A surface that mixes aromatic rings with charged groups poses a chemical problem: a binder must cover the oily parts without stranding the charges away from water. Here that surface belongs to a resolvase/invertase-type recombinase catalytic domain-containing protein from Nocardia mangyaensis, and the binder is a three-helix miniprotein of 66 residues.

Target sequence: MKPTAIGYLRSDISGTAQNWDEIRIRSLAKRYGYDLAKTIVCTPRTSDPITRLITTAHRTAAETVFTPHLAHLGTELPNALIRTCDVITVNDENTYARTYFVFASPTVIT

Starting binder: QKSDEELAKEFEKEAKELLKEAKGKKPEEIGREFYEVAEEFEKKIKDKVKFHKLRRAIRKSFEELQ

Here is the predicted structure of the unmutated complex.
Amino acid sequence: MKPTAIGYLRSDISGTAQNWDEIRIRSLAKRYGYDLAKTIVCTPRTSDPITRLITTAHRTAAETVFTPHLAHLGTELPNALIRTCDVITVNDENTYARTYFVFASPTVIT
Amino acid sequence: QKSDEELAKEFEKEAKELLKEAKGKKPEEIGREFYEVAEEFEKKIKDKVKFHKLRRAIRKSFEELQ
Repeated sequence: MKPTAIGYLRSDISGTAQNWDEIRIRSLAKRYGYDLAKTIVCTPRTSDPITRLITTAHRTAAETVFTPHLAHLGTELPNALIRTCDVITVNDENTYARTYFVFASPTVIT
Repeated sequence: QKSDEELAKEFEKEAKELLKEAKGKKPEEIGREFYEVAEEFEKKIKDKVKFHKLRRAIRKSFEELQ
């Protein structure tokens, strides 16, 4: 069973390359062994795009977000996102590992 | 220059040492440390897909044993 991923891009940043960015996201997700549930396309007018991305990741049980490059996510990698999912940037094929470990028992942590 | 195989073994060792020291640390502290170790090796490893699968397997194994 393949793990789930989602794509994310800002259409104003992709510009005329948006179709190619969507194709490349799908292609890289396949190479990495993911089932790509959907690609979220936002604009500067989208309200709270990172929250929408995180909510969608939970709803689809996605482990990983694919995006063309970090600029689509803002000036830096959002902490709320990277706590939830791995992030893979397609243009340079780089993985940012999730910064939160999910534990069933607090005794391992404490 | 080290091969991907050598780097993967070093990563595995460092990641397992980090996770052995998880007692007394918060999940986000362990997660941030794992992120930093993974980032160091991501910059060096050539086969990104293989390394991603290794990194994912290590994290899953630890989380599933809890």

All structures and binding effects here are computed, not measured, and may be mistaken. Each round mutates the current lead, initially the starting binder, and is judged against it.

## Round 1: Positions 22, 52 and 63

What happens with Ala22→Tyr in a binder loop, plus His52→Arg and Glu63→Val in helix 3?

Result: Predicted binding is sharply reduced, and no reliable pose emerges. Ala22 has no steady contact, but His52 lies against target Tyr32 and hydrogen-bonds to target Tyr34. Binder Glu63 forms a salt bridge with target Arg98 and a hydrogen bond to the target's Val102 backbone. Valine's side chain can make neither, a plausible part of the loss.

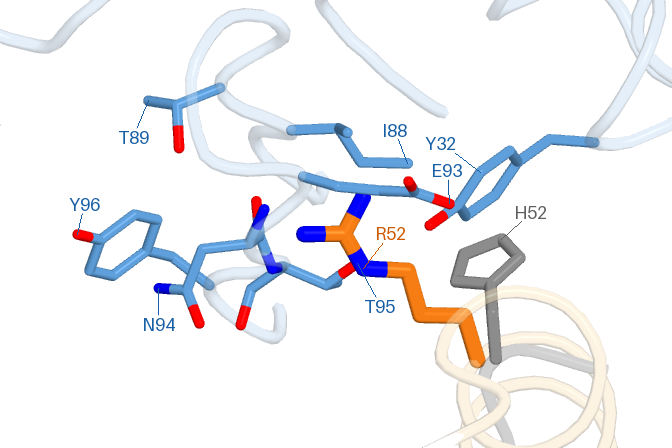
His52→Arg overlaid on the earlier pose near target Tyr32, Ile88 and Thr95, with the old side chain gray, the new one orange and target residues blue. These views use one predicted model apiece and draw its polar contacts as dashes; some don't hold up in repeat predictions, and the text doesn't count them.

## Round 2: Positions 49 and 55

How do Val49→Ile and Arg55→Ala, both in helix 3, affect binding?

Result: The pair is expected to enhance affinity and becomes the current lead. Isoleucine, one carbon larger, keeps valine's contact with target Tyr32 and also reaches target Arg31. Alanine gives up arginine's hydrogen bond to target Thr95, but binder Phe51 now rests on that threonine, and His52 gains target Asp86. Better packing may outweigh the lost bond, though neither mutation is tested alone.

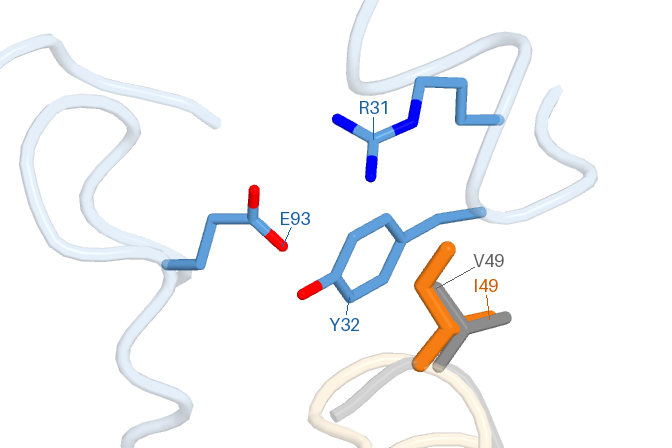
Val49→Ile beside target Arg31, Tyr32 and Glu93.

## Round 3: Positions 30 and 52

What follows from Ile30→Ala in helix 2 and His52→Met in helix 3?

Result: Expected affinity falls steeply, with no dependable placement on the target. Ile30 covers target Phe101 and Phe103, which alanine is probably too short to do. Methionine is flexible and nonpolar, unsuited to replacing histidine's hydrogen bonds with target Tyr34 and Thr95.

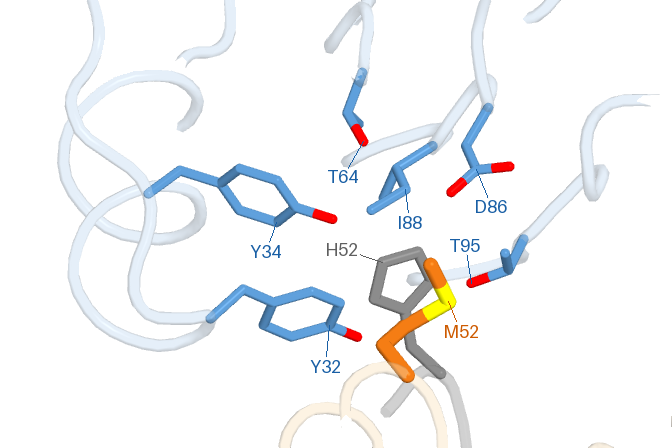
His52→Met among target Tyr32, Tyr34, Asp86, Ile88 and Thr95.

## Round 4: Positions 34 and 51

What is the effect of Phe34→Met in helix 2 with Phe51→Asn in helix 3?

Result: Predicted binding is greatly reduced, and the pose is uncertain. Binder Phe34 sits against target Ala97 and Phe101, while Phe51 touches target Thr95. Both mutations remove a rigid, flat ring, so lost packing is a likely cause.

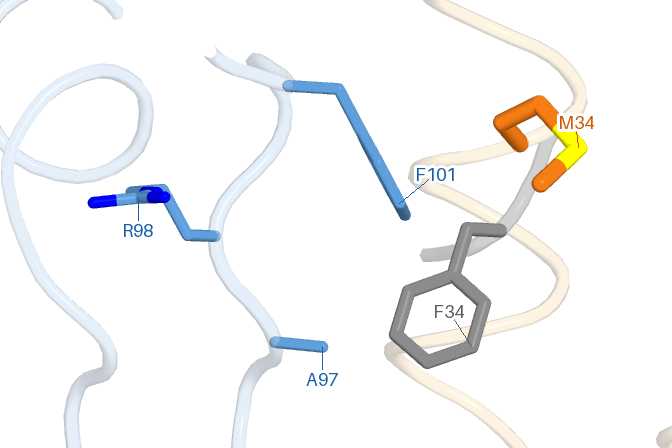
Phe34→Met overlaid on the earlier pose, near target Ala97, Arg98 and Phe101.

## Round 5: Positions 51 and 52

How does helix 3 respond to Phe51→Leu and His52→Phe?

Result: The mutations are expected to reduce affinity substantially. Leu51 loses target Thr95. Phe52 keeps much of histidine's packing but, lacking ring nitrogens, cannot hydrogen-bond to target Tyr34 or Thr95. The binder shifts, and although its Arg56 now bonds to target Tyr34, helix 2 loses target Ile82, Ala97 and Phe103. A ring alone may be insufficient at position 52.

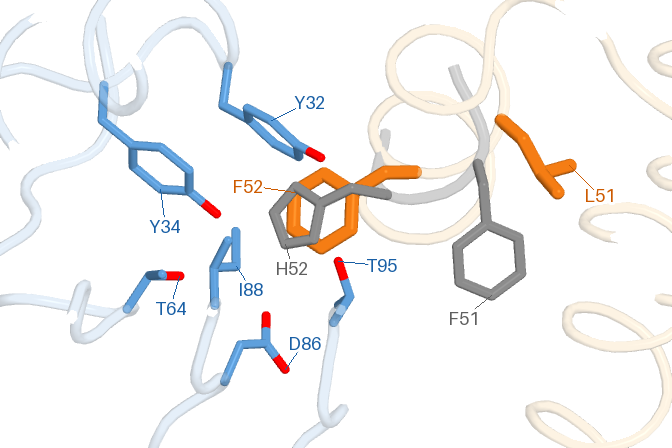
His52→Phe and Phe51→Leu near target Tyr32, Tyr34, Ile88 and Thr95.

## Round 6: Positions 28 and 56

What about Glu28→Gln in helix 2 and Arg56→Tyr in helix 3?

Result: Predicted binding drops heavily, leaving no trustworthy pose. In the current lead, binder Glu28 pairs with target Arg83, and binder Arg56 pairs with the target's Glu63 while touching its Pro3. Both replacements are neutral, so the loss may reflect the missing salt bridges.

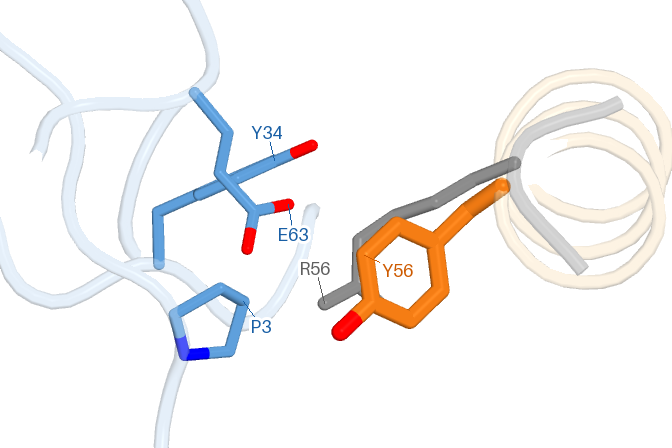
Arg56→Tyr overlaid on the earlier pose, near target Pro3, Tyr34 and Glu63.

## Round 7: Positions 19 and 34

How does the binder fare with Leu19→Val in helix 1 and Phe34→Asp in helix 2?

Result: Affinity is expected to be far lower, and no convincing complex forms. Both original residues press on target Phe101. Valine has less reach, and aspartate would put a charge against a nonpolar ring, where shedding water is probably costly.

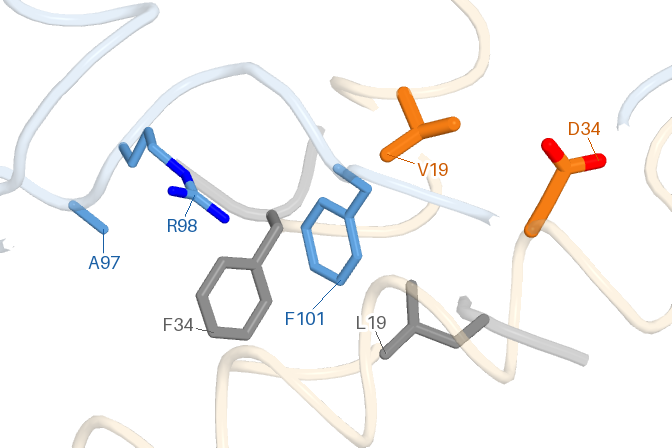
Phe34→Asp and Leu19→Val overlaid on the earlier pose, near target Ala97, Arg98 and Phe101.

## Round 8: Positions 30, 42 and 60

What comes of Ile30→Leu and Glu42→Val in helix 2, with Lys60→Leu in helix 3?

Result: Predicted binding is improved, and all three mutations pass into the current lead. Leu30 keeps target Phe101 but loses Phe103. Val42 only grazes target Asn94 and Thr95, whereas glutamate packed against Asn94, and Leu60 gives up lysine's salt bridge with target Glu63. Elsewhere, binder Tyr35 gains target Leu77 and binder Phe51 leaves target Thr95. These contacts do not readily explain the gain.

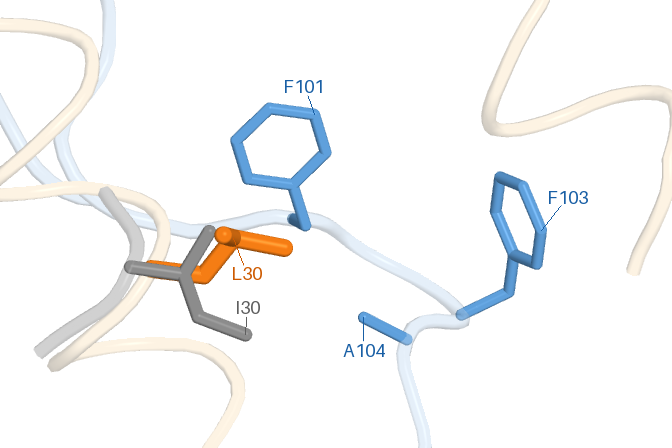
Ile30→Leu beside target Phe101, Phe103 and Ala104.

## Round 9: Positions 16, 19 and 44

What do Lys16→Glu and Leu19→Ala in helix 1 do alongside Lys44→Leu in helix 2?

Result: A large reduction in affinity is predicted, with the pose unresolved. Neither lysine steadily contacts the target, but Leu19 helps cover target Phe101. As in round 7, shortening it may expose that ring, although the lysine mutations could also contribute.

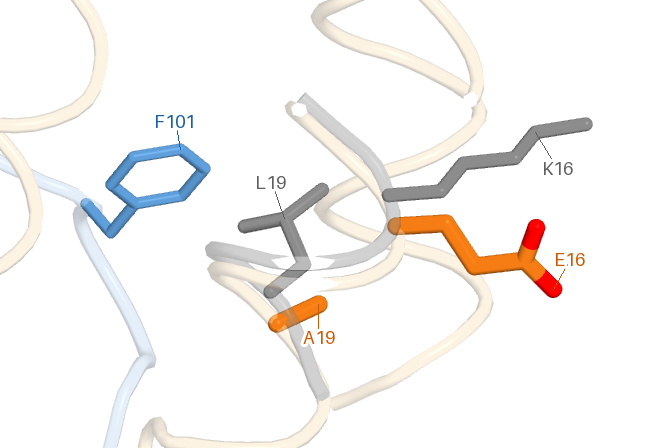
Leu19→Ala and Lys16→Glu overlaid on the earlier pose, with target Phe101.

## Round 10: Positions 8, 16 and 58

What changes with Ala8→Phe and Lys16→Glu in helix 1, plus Ile58→Ala in helix 3?

Result: Predicted binding is strongly reduced. None of these positions has a steady target contact before or after, yet binder Glu63 loses its salt bridge with target Arg98. Altered packing between the binder's own helices could be responsible.

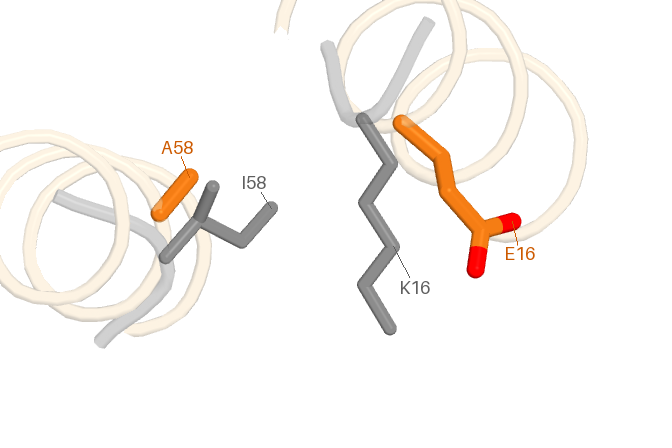
Ile58→Ala and Lys16→Glu, with no target residue close enough to draw.

## Round 11: Positions 18, 35 and 53

How do Leu18→Ile, Tyr35→Val and Lys53→His, in helices 1, 2 and 3 respectively, play out?

Result: Together they are expected to reduce affinity markedly. Tyr35 spans target Leu77, Ile82, Tyr96, Ala97 and Thr99, while the smaller valine retains only Ala97 and Thr99. Binder Pro27 and Arg59 also lose hydrogen bonds to the target backbone at Phe101 and Tyr100. Position 18 stays out of contact. His53 bonds to the backbone of target Tyr32, a residue lysine only brushed, but this apparently cannot compensate.

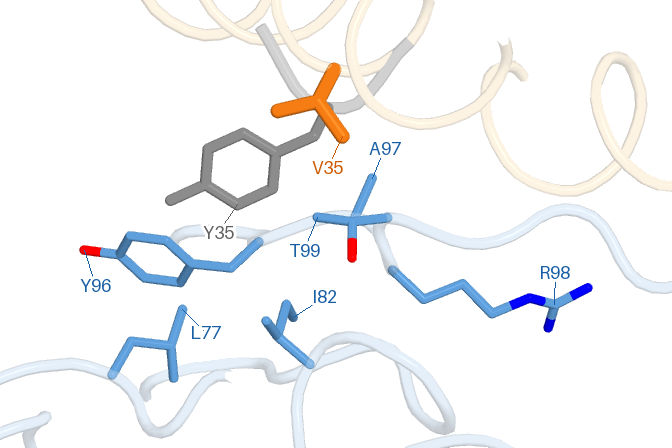
Tyr35→Val facing target Leu77, Ile82, Tyr96, Ala97 and Thr99.

## Round 12: Positions 35 and 51

What if Tyr35→Val is paired with Phe51→Lys in helix 3?

Result: Predicted binding is again much reduced, now without a credible pose. Valine probably leaves target Leu77, Ile82 and Tyr96 uncovered. Phe51 has no steady target contact in the current lead, so any harm from lysine may be indirect.

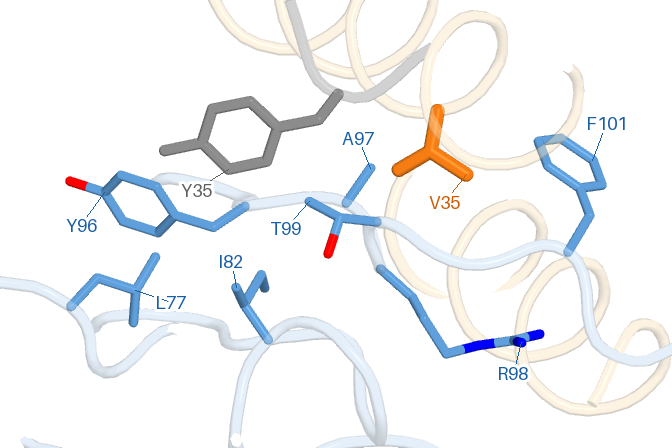
Tyr35→Val overlaid on the earlier pose, near target Leu77, Ile82 and Tyr96.

## Round 13: Positions 1 and 16

What is the outcome of Gln1→Gly at the binder's N-terminus with Lys16→Glu in helix 1?

Result: Expected affinity is far lower. Neither position contacts the target steadily, but binder Leu19 loses target Phe101, and binder Glu63 loses its bond to the target's Val102 backbone. The charge reversal at position 16 also appears in rounds 9 and 10, making it a suspect, though the contacts reveal no mechanism.

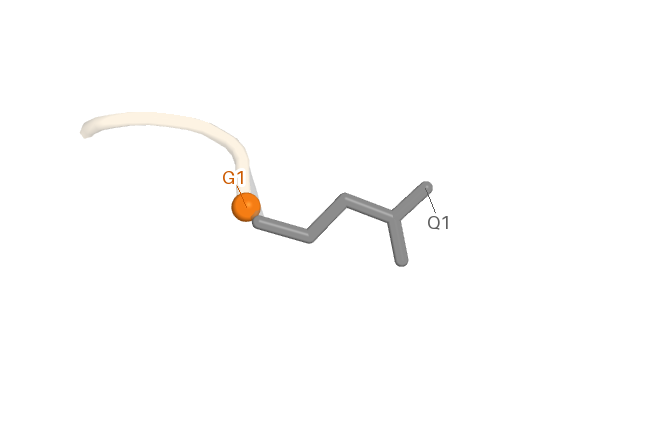
Gln1→Gly, with no target residue near enough to show.

## Round 14: Positions 32, 35 and 56

Where do Arg32→Asn and Tyr35→Arg in helix 2, with Arg56→Leu in helix 3, leave the design?

Result: Predicted binding suffers badly, and the binder finds no clear position. Asparagine may fall short of target Thr99, which binder Arg32 touches. Arginine at 35 brings charge to a largely nonpolar patch, and leucine at 56 cannot pair with target Glu63. Any of these could contribute.

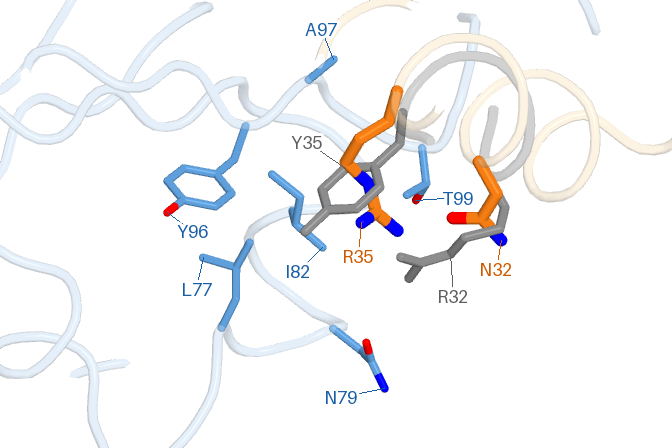
Tyr35→Arg and Arg32→Asn near target Leu77, Ile82, Tyr96 and Thr99.

## Round 15: Positions 44 and 51

What happens when Lys44→Leu in helix 2 accompanies Phe51→Lys in helix 3?

Result: The swap is expected to reduce affinity severely and yields no reliable pose. Neither original residue has a steady target contact, so the interface offers no direct explanation. Phe51 may help support the binder's own fold.

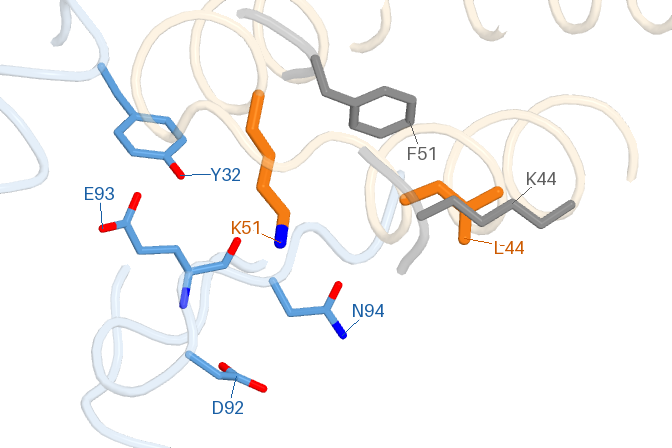
Phe51→Lys and Lys44→Leu overlaid on the earlier pose, near target Tyr32, Glu93 and Asn94.

## Round 16: Positions 48 and 59

What do Lys48→Tyr and Arg59→Val bring to helix 3?

Result: Predicted binding is far weaker, and the placement is doubtful. Lys48 lies against target Glu93, where tyrosine removes a complementary charge. Arg59 hydrogen-bonds to the target backbone at Arg98 and Tyr100 and rests on target Phe101. Valine would relieve its like-charge approach to target Arg98, but forfeiting those bonds may cost more.

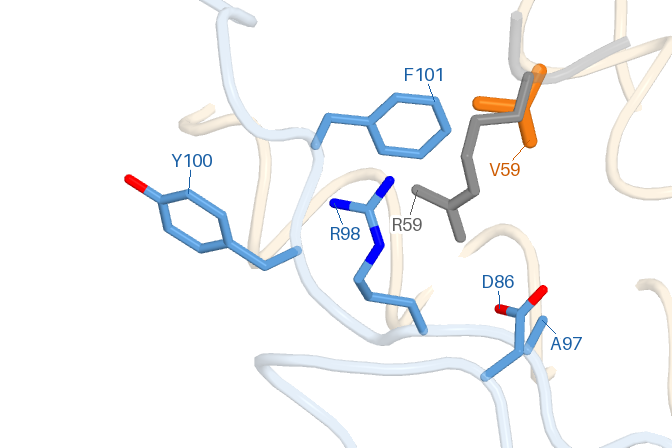
Arg59→Val overlaid on the earlier pose, near target Asp86, Arg98, Tyr100 and Phe101.

## Round 17: Positions 48 and 65

What is the effect of Lys48→Arg and Leu65→Met, both in helix 3?

Result: Despite the similar chemistry, predicted binding is greatly reduced. Arg48 still touches target Glu93, and position 65 remains out of contact. Binder His52 loses its hydrogen bond to target Thr95, but this hardly explains so large a drop.

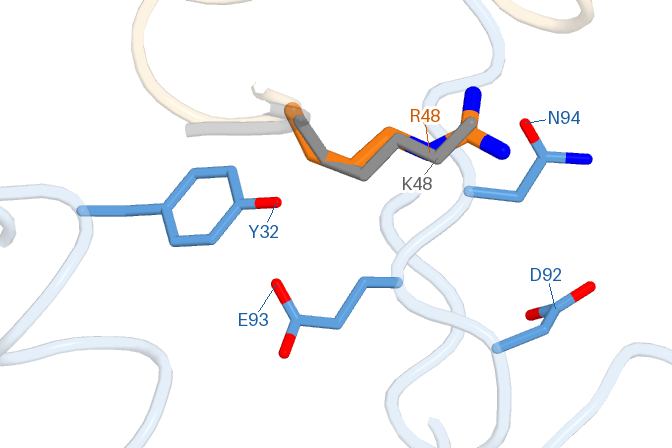
Lys48→Arg near target Tyr32, Asp92, Glu93 and Asn94.

## Round 18: Positions 35, 51 and 65

How does Tyr35→Val in helix 2 combine with Phe51→Lys and Leu65→Val in helix 3?

Result: Affinity is expected to fall sharply, with no settled pose. Leu65, like Phe51, has no steady target contact. Adding its mutation does not rescue the pair from round 12, and losing tyrosine's broad packing remains a plausible cause.

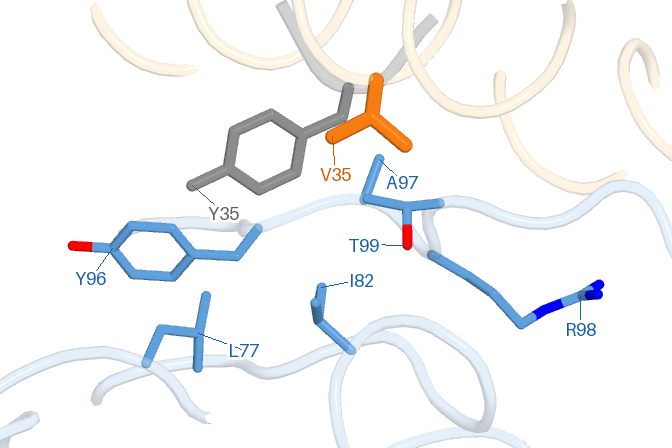
Tyr35→Val overlaid on the earlier pose, facing target Leu77, Ile82, Tyr96 and Ala97.

## What this target wants

The best design comes from round 8 and carries Ile30→Leu, Glu42→Val, Val49→Ile, Arg55→Ala and Lys60→Leu. Its predicted binding is far better than the starting binder's, and its interface is modelled with confidence.

Final binder: QKSDEELAKEFEKEAKELLKEAKGKKPEELGREFYEVAEEFVKKIKDKIKFHKLARAIRLSFEELQ

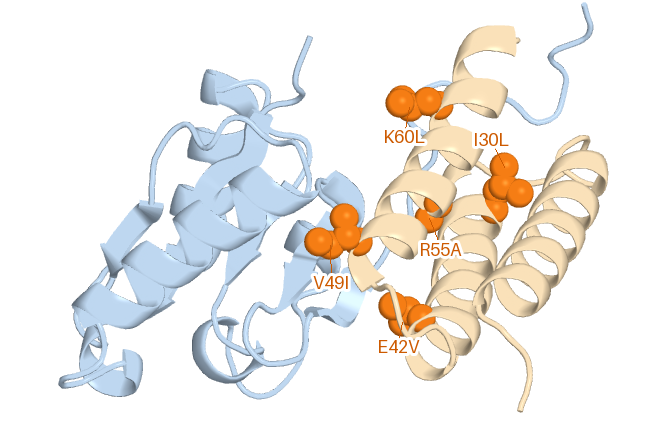
The final complex, with the target pale blue, the binder pale orange and side chains that differ from the start shown as orange spheres.

Because mutations always come in groups, preferences at single positions are inferences. The predictions favor sizeable nonpolar side chains around target Phe101, supplied by binder Leu19, Leu30, Phe34 and Phe62. They also favor a broad aromatic residue at binder position 35, reaching target Leu77, Ile82 and Tyr96, and isoleucine at 49 against target Arg31 and Tyr32.

Among polar residues, they favor histidine at binder position 52, which both packs and hydrogen-bonds to target Tyr34 and Thr95. Binder Arg56 matches target Glu63, binder Glu63 matches target Arg98, and binder Arg59 bonds to the backbone of the target's loop. Binder Arg55 and Lys60 appear dispensable.

The predictions argue against shrinking or charging the nonpolar contacts and against stripping positions 52, 56, 59 and 63 of their polar groups. They also favor keeping binder Lys16, Lys48 and Phe51, since every variant that replaces one fares much worse, even where the contacts do not show why.